Researcher: The target is an ABC transporter ATPase from Pasteurellaceae. Its site spans strands, a helix and neighbouring loops.

Target sequence: MKSLKIAVLSLVLTACVSKSPQFALPEQVNFDGQTFVKATDNQISEMQQLLYLPQSSEQNPNNWQKGILFFLDKNSQQKSLTERIALREKAFKKQTDTLANVEIVGNELRSEVVYPPTERFNDVQLEVSRGRDLACGFGQMQFSDKRSVSAKKSPNLTAYQSQVAKLAQQFAELPWQIECK

Starting minibinder, 67 residues: GKSPVERVILEMYRAGVPSDIVDELAELSDDIEELIEVLERKEGFLNLFGADVKEFVRDLLEVLRKR

Backbone model:
């Protein structure tokens, strides 16, 4: 009883540690006459959220007026822009006082939103966003602009629609900031 | 008036929670038990909120659990 052991040395398979492209953000963003810098960086599951605040501000992530947000999604489920816009439209339809316009423009999912004051936020918020499929997942750039209101908390939100539309045009001129390296 | 779920979803949008996460949670807004389960499983999720939104969401979850 002679067993001939042909020990084929297994290839070292760890040599194929391929590095998937990773999200990369700039240190600064110039927009709306201001320089924005990173204030917070949070990770939830495979999604990363970053808040950039004006360099000239107090840099308080719990109390700010103008901010650029980045949402970085590894997108392991490979959601399409079509799936994302459908879900976003459904979500905004459930918001009885919020004014929203969402559309796909070229390779971007874009939103223009006017949020009412809330119990925790005593202002009207204008919000514009641009999202793209990227080699490293899905990236969204977003600008939020909180507008003071008078003592009464029942502002006419339709009065802000032209302002958010102008803000969206301005934000569309910002070069795309989310890279894959 | 707005339901408690609609108010929570609005606060999440206002606090800068990633839009696609809030969109998914809003899809569950008519099923409050599903929303509770998602929020509890994604505990790191609440750490994105400012302290007032985080406390509001936790207070809401406590009220809903007593039912």
């Amino acid at each position: 009883m002679k067993s001939l052991k042909i020990a084929v040395l297994s290839l070292v398979l760890t040599a194929c540690v391929s590095k998937s492209p990773q999200f990369a953000l700039p240190e600064q963003v110039n927009f709306d006459g201001q320089t924005f810098v990173k204030a917070t960086d949070n990770q939830i599951s495979e999604m990363q959220q970053l808040l950039y605040l004006p360099q000239s501000s107090e840099q308080n992530p719990n109390n700010w007026q103008k901010g650029i947000l980045f949402f970085l999604d590894k997108n392991s489920q490979q959601k399409s822009l079509t799936e994302r816009i459908a879900l976003r439209e459904k979500a905004f339809k459930k918001q009885t006082d919020t004014l929203a316009n969402v559309e796909i423009v070229g390779n971007e999912l874009r939103s223009e939103v006017v949020y009412p004051p809330t119990e925790r936020f005593n202002d009207v918020q204008l919000e514009v966003s641009r999202g793209r499929d990227l080699a490293c997942g899905f990236g969204q750039m977003q600008f939020s602009d909180k507008r003071s209101v008078s003592a009464k908390k029942s502002p006419n939100l339709t009065a802000y629609q032209s302002q958010v539309a102008k803000l969206a045009q301005q934000f569309a001129e910002l070069p795309w900031q989310i890279e894959c390296k | 008036g707005k339901s408690p779920v609609e108010r929570v979803i609005l606060e999440m949008y206002r606090a800068g929670v990633p839009s696609d996460i809030v969109d998914e949670l809003a899809e569950l807004s008519d099923d409050i038990e599903e929303l509770i389960e998602v929020l509890e499983r994604k505990e790191g999720f609440l750490n994105l909120f400012g302290a007032d939104v985080k406390e509001f969401v936790r207070d809401l979850l406590e009220v809903l659990r007593k039912r």

Modeller: All structures and outcomes here are computed predictions about the interface, not measurements. Changed residues are the binder's, and the partners they touch are the target's.

Researcher: Round one makes Tyr13→Asp, Asp20→Phe and Asp52→Trp. Tyr13 rests against Phe92 and Tyr115, Asp20 pairs with Arg84 and Arg88, and Asp52's backbone hydrogen-bonds to Arg120.

Modeller: Predicted binding is essentially unchanged, so the starting design stays. The pose shifts: Asp13 pairs with Arg88, Phe20 meets Met47, and Trp52 has no steady partner. Gains may offset losses.

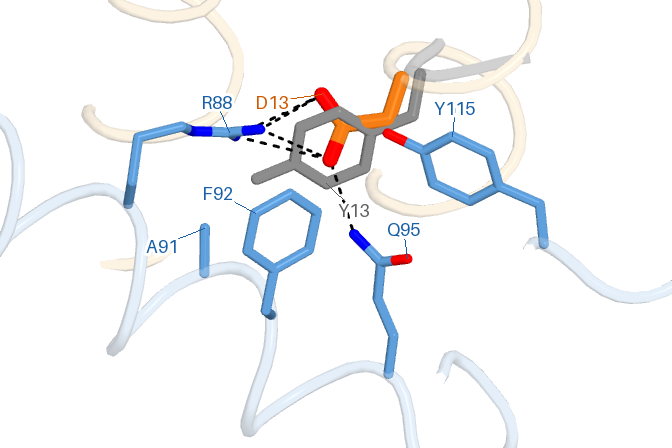
Tyr13→Asp near target Arg88, Phe92 and Tyr115, with the old side chain gray, the new orange and the target's residues blue. Throughout, dashed lines are the polar contacts of just the one model drawn; the text follows the consensus of the predictions, so the two can differ.

Researcher: What about Asp20→Met, Asp23→Glu and Glu24→Gln? The originals form salt bridges: Asp20 with Arg84 and Arg88, Asp23 with Arg88, Glu24 with Lys79.

Modeller: It ranks about level and is set aside. Glu23 keeps its bridge, while Met20's hydrophobic contact with Met47, Phe71 and Phe138 perhaps compensates for those lost.

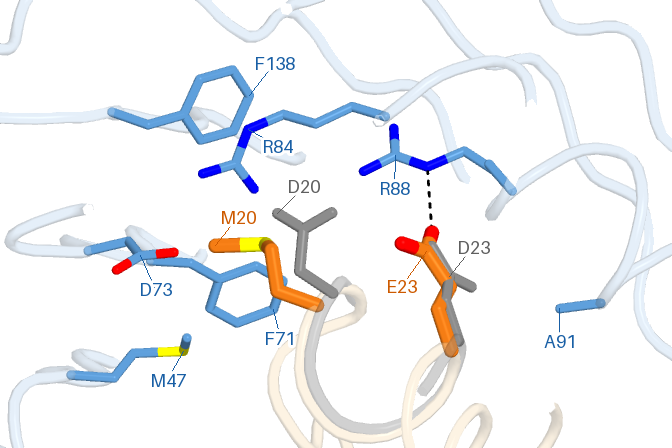
Asp20→Met and Asp23→Glu near target Met47, Phe71 and Arg88.

Researcher: Next are Lys2→Glu and Arg14→Phe. Lys2 pairs with Asp97. Arg14 lies against Tyr115, Phe121 and Gln125, bridges to Asp123 and hydrogen-bonds to the target backbone.

Modeller: Predicted binding is greatly reduced, with no reliable placement of the binder. Losing either positive charge could contribute.

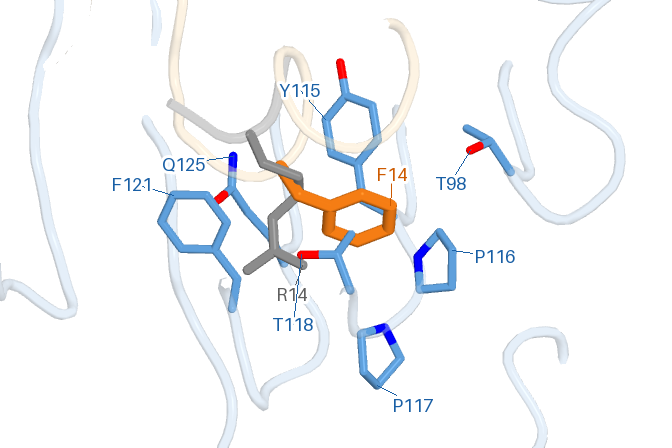
Arg14→Phe overlaid on the earlier pose, near target Tyr115 and Phe121.

Researcher: And Tyr13→Phe, Arg14→Tyr and Asp20→Ile, where the originals contact Phe92, Asp123 and Arg88, respectively?

Modeller: This scores far below the start. Phe13 keeps the aromatic contacts and Ile20 reaches Phe71 and Phe138. Tyr14 hydrogen-bonds to Asp123 but cannot form a salt bridge, a plausible cost.

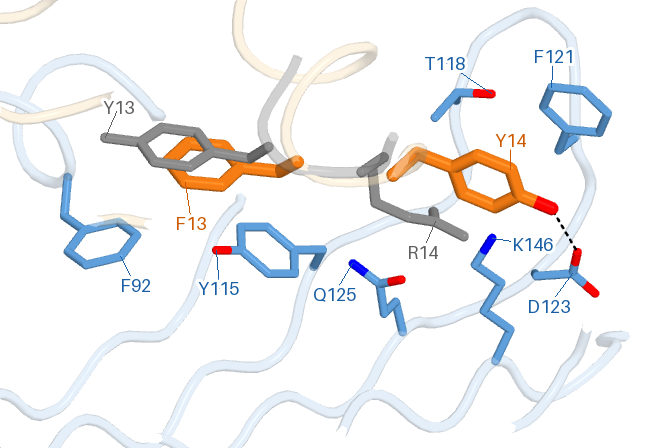
Arg14→Tyr and Tyr13→Phe near target Phe92, Tyr115 and Asp123.

Researcher: How do Arg14→Lys, Pro18→Lys and Glu24→Val fare? Arg14 pairs with Asp123 and Glu24 with Lys79, while Pro18 sits on Met47, Gln49 and Phe71.

Modeller: They give a much poorer predicted binder. Lys14 retains Asp123, Lys18 pairs with Glu127 but leaves Met47 and Gln49, and Val24 only grazes Leu87. Binder Ser19 loses its hydrogen bonds, so removing the rigid proline may disturb that region.

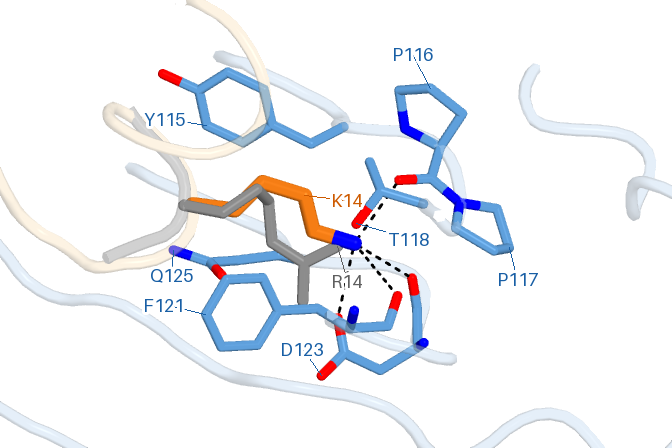
Arg14→Lys near target Tyr115, Phe121 and Asp123.

Researcher: Consider Glu11→Arg, Ala15→Ser and Ala26→Arg. Glu11 hydrogen-bonds to Thr118 and Arg120's backbone, Ala15 touches Phe121, and Ala26 contacts Ala91 and Lys94.

Modeller: That ranks worse. Arg26 adds a bond to Gln95, but Ser15 loses Phe121, and Arg11 gives up its hydrogen bonds and probably repels Arg120.

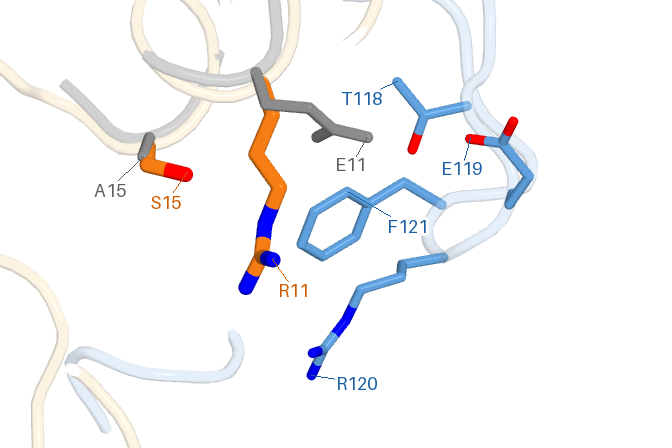
Glu11→Arg and Ala15→Ser near target Thr118, Arg120 and Phe121.

Researcher: What of Ser19→Gln and Phe56→Met? Ser19 hydrogen-bonds to Gln140 and Gln142, and Phe56 leans on Arg120.

Modeller: Predicted binding is improved, making this the best design so far, and both changes carry forward. Gln19 bonds to Arg88 and Gln140, while Met56 stays against Arg120. Glutamine's longer reach may help, though neither change is tested alone.

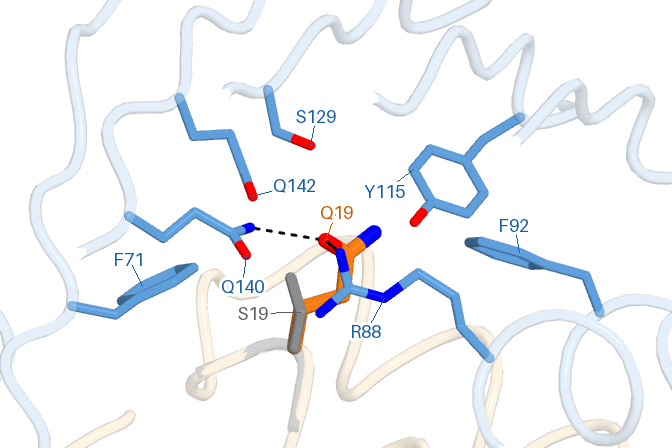
Ser19→Gln near target Arg88, Gln140 and Gln142.

Researcher: On that design come Lys2→Glu, Glu11→His and Asp30→Tyr. Lys2 pairs with Asp97, Glu11 contacts Thr118 and Arg120, and Asp30 pairs with Lys94.

Modeller: It scores below the best design so far. His11 still bonds to Thr118, but Glu2 and Tyr30 forfeit their salt bridges, which may explain the drop.

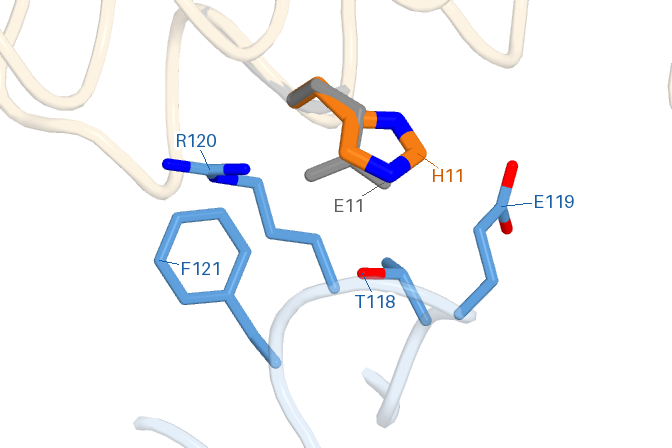
Glu11→His near target Thr118 and Arg120.

Researcher: Then Lys2→Pro, Arg14→Asp and Phe45→Tyr? The old partners include Asp97, Asp123 and Ile44, respectively.

Modeller: Predicted binding is sharply reduced. Tyr45 keeps Ile44, and Pro2 hardly reaches Asp97. Asp14 pairs with Lys146 but sits beside the negative Asp123, where repulsion is likely.

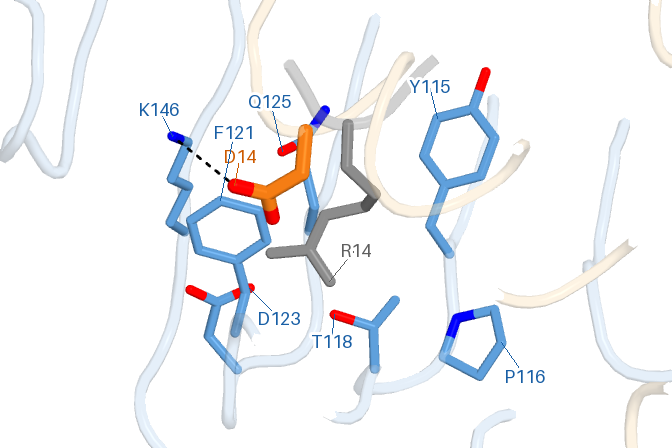
Arg14→Asp near target Asp123 and Lys146.

Researcher: Another round combines Arg14→Lys and Asp52→Asn. Arg14 bridges to Asp123, and Asp52 now to Arg120.

Modeller: The pair ranks worse. Lys14 preserves the Asp123 bridge and bonds to the target backbone, but neutral Asn52 only brushes Arg120, and binder Glu27 loses Lys94. Those lost charge pairs may matter.

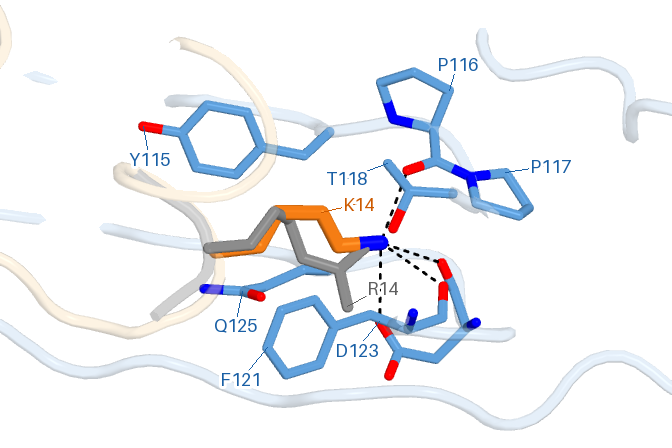
Arg14→Lys near target Pro116, Phe121 and Asp123.

Researcher: And Arg14→Lys and Asp52→Asn together with Leu48→Ser? Leu48 lies against Asn42 and Ile44.

Modeller: This is a better predicted binder than the best design so far, and all three are kept. Lys14 makes the same contacts as in the previous round, Ser48 skims Asn42, and binder Glu11 gains a bridge to Arg120. Only Leu48→Ser separates the two rounds, so it makes the difference in this setting, perhaps because a smaller side chain lets the binder settle differently.

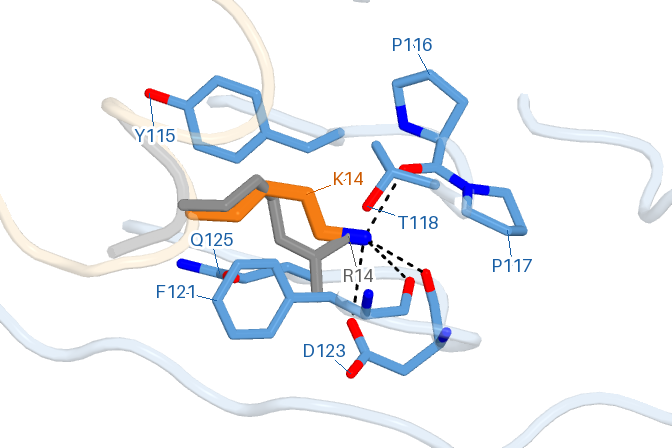
Arg14→Lys near target Tyr115, Asp123 and Gln125.

Researcher: What follows from Glu34→Lys, Phe49→Ile and Arg58→Glu? Only Phe49 has steady partners, Asn42 and Gln49.

Modeller: It scores above the best design so far and replaces it. Ile49 keeps Gln49, while Lys34 and Glu58 have no steady partners. Binder Pro18 regains Met47, and binder Ala51's backbone bonds to Asn62. The contacts don't reveal which change is responsible.

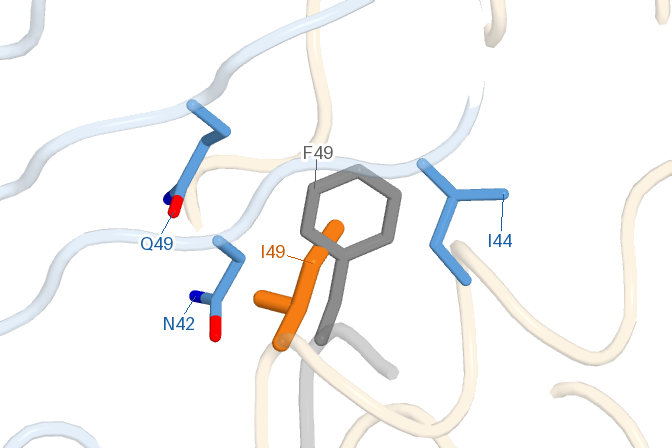
Phe49→Ile near target Asn42, Ile44 and Gln49.

Researcher: Now Lys2→Ser, Glu11→Phe and Gly44→Leu. Lys2 pairs with Asp97, Glu11 bonds to Thr118 and Arg120, and Gly44 just reaches Ile44.

Modeller: Predicted binding is reduced. Phe11 lies against Arg120 and Phe121 without glutamate's polar bonds, and neither Ser2 nor Leu44 holds a contact. The missing salt bridges are a likely cause.

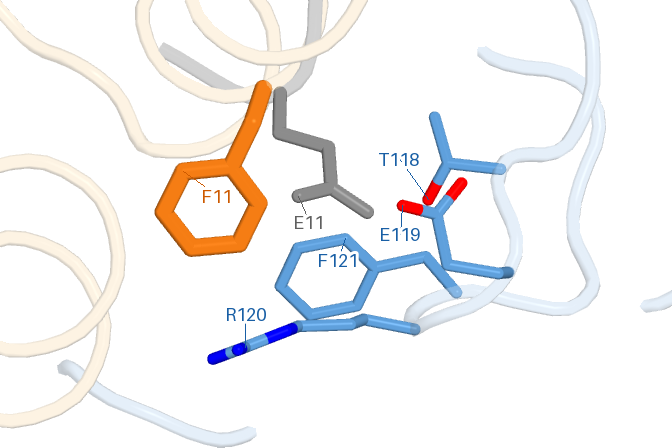
Glu11→Phe near target Thr118, Arg120 and Phe121.

Researcher: How about Ile21→Thr and Asn52→Gln? Ile21 touches Met47, and Asn52's backbone now bonds to Asn62.

Modeller: The ranking is about the same, and neither is kept. Thr21 nearly loses Met47 and Gln52 moves to Phe121, suggesting some tolerance at these positions.

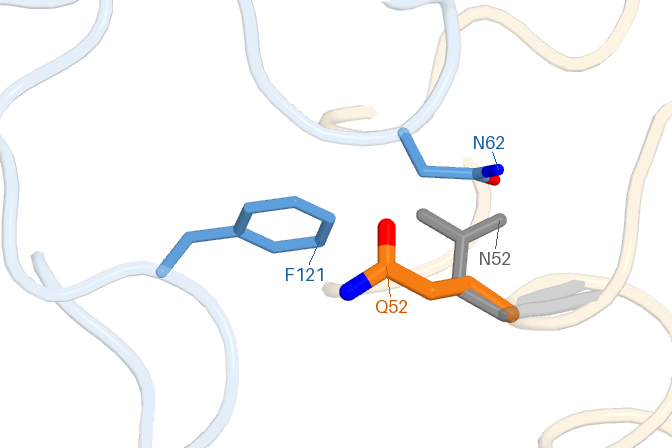
Asn52→Gln near target Asn62 and Phe121.

Researcher: Take Glu11→Trp, Ser48→Phe and Met56→Tyr. Glu11 bonds to Thr118 and Arg120, Ser48 touches Asn42, and Met56 meets Arg120 and Phe121.

Modeller: The result is a poorer predicted binder. Phe48 adds Ile44 and Gln49, and Tyr56 hydrogen-bonds to Arg120, but Trp11 offers only packing. Lost polar bonds at 11 or restored bulk at 48 could be responsible.

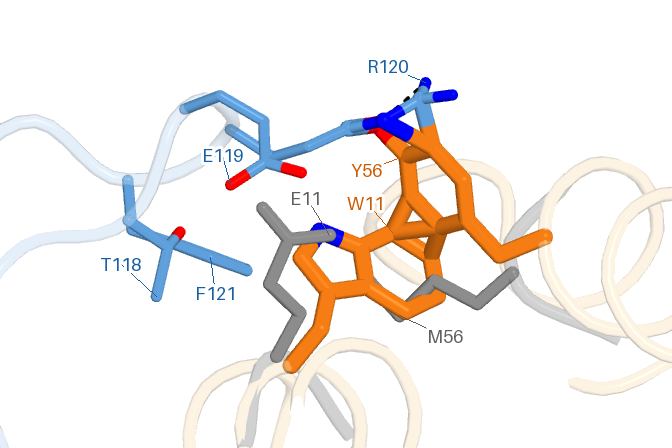
Glu11→Trp and Met56→Tyr near target Arg120 and Phe121.

Researcher: And Lys14→Glu, Val17→Pro and Glu55→Asp? Lys14 pairs with Asp123, Val17 grazes Phe71, and Glu55 pairs with Arg120.

Modeller: That ranks far worse, and the binder's position is too uncertain to read contacts. An acid facing Asp123 is a plausible cause, though proline could also distort the binder's loop.

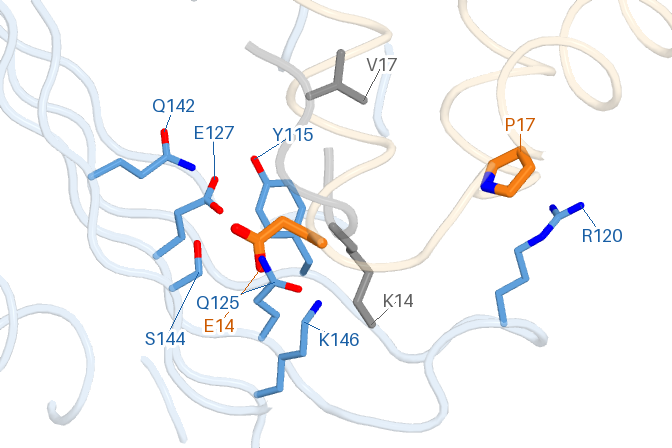
Lys14→Glu and Val17→Pro overlaid on the earlier pose, near target Tyr115, Gln125 and Lys146.

Researcher: What about Tyr13→Ile and Asp20→Tyr? Tyr13 contacts Phe92, Gln95 and Tyr115, and Asp20 bridges to Arg84 and Arg88.

Modeller: It scores far below the best design so far. Ile13 retains only Tyr115, and Tyr20 trades its bridges for Met47 and Phe71. Those losses may contribute, but round one replaces both residues with little net effect, so they are an incomplete explanation.

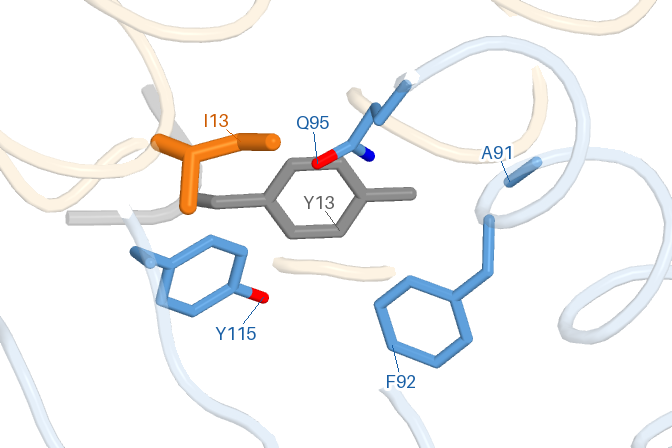
Tyr13→Ile near target Phe92, Gln95 and Tyr115.

Researcher: Which design is best overall?

Modeller: The one carrying Arg14→Lys, Ser19→Gln, Glu34→Lys, Leu48→Ser, Phe49→Ile, Asp52→Asn, Phe56→Met and Arg58→Glu. It ranks far better than the start, with a confidently predicted interface.

Its sequence: GKSPVERVILEMYKAGVPQDIVDELAELSDDIEKLIEVLERKEGFLNSIGANVKEMVEDLLEVLRKR

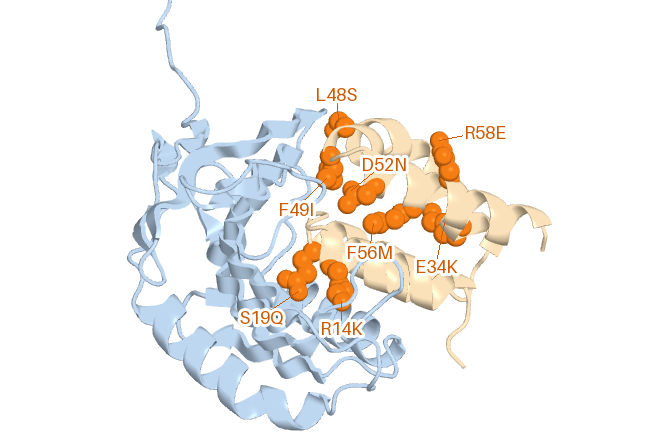
The final complex, with the target pale blue, the binder pale orange and side chains that differ from the start as orange spheres.

Researcher: What does this target want from a binder?

Modeller: The predictions favor lysine or arginine at binder position 14, facing target Asp123 and nearby backbone, and glutamate at 11, engaging Thr118 and Arg120. They also favor Tyr13 against target Phe92 and Tyr115, Pro18 against target Met47 and Phe71, Gln19 reaching target Arg88 and Gln140, and a small serine at 48. Binder Lys2 and the acids at 20, 23 and 30 complement target charges, although 20 can accept hydrophobic residues in some combinations.

Designs with acidic or aromatic residues at 14, or positive or aromatic ones at 11, consistently rank worse. The predictions favor avoiding these, with the caution that each appears alongside other changes.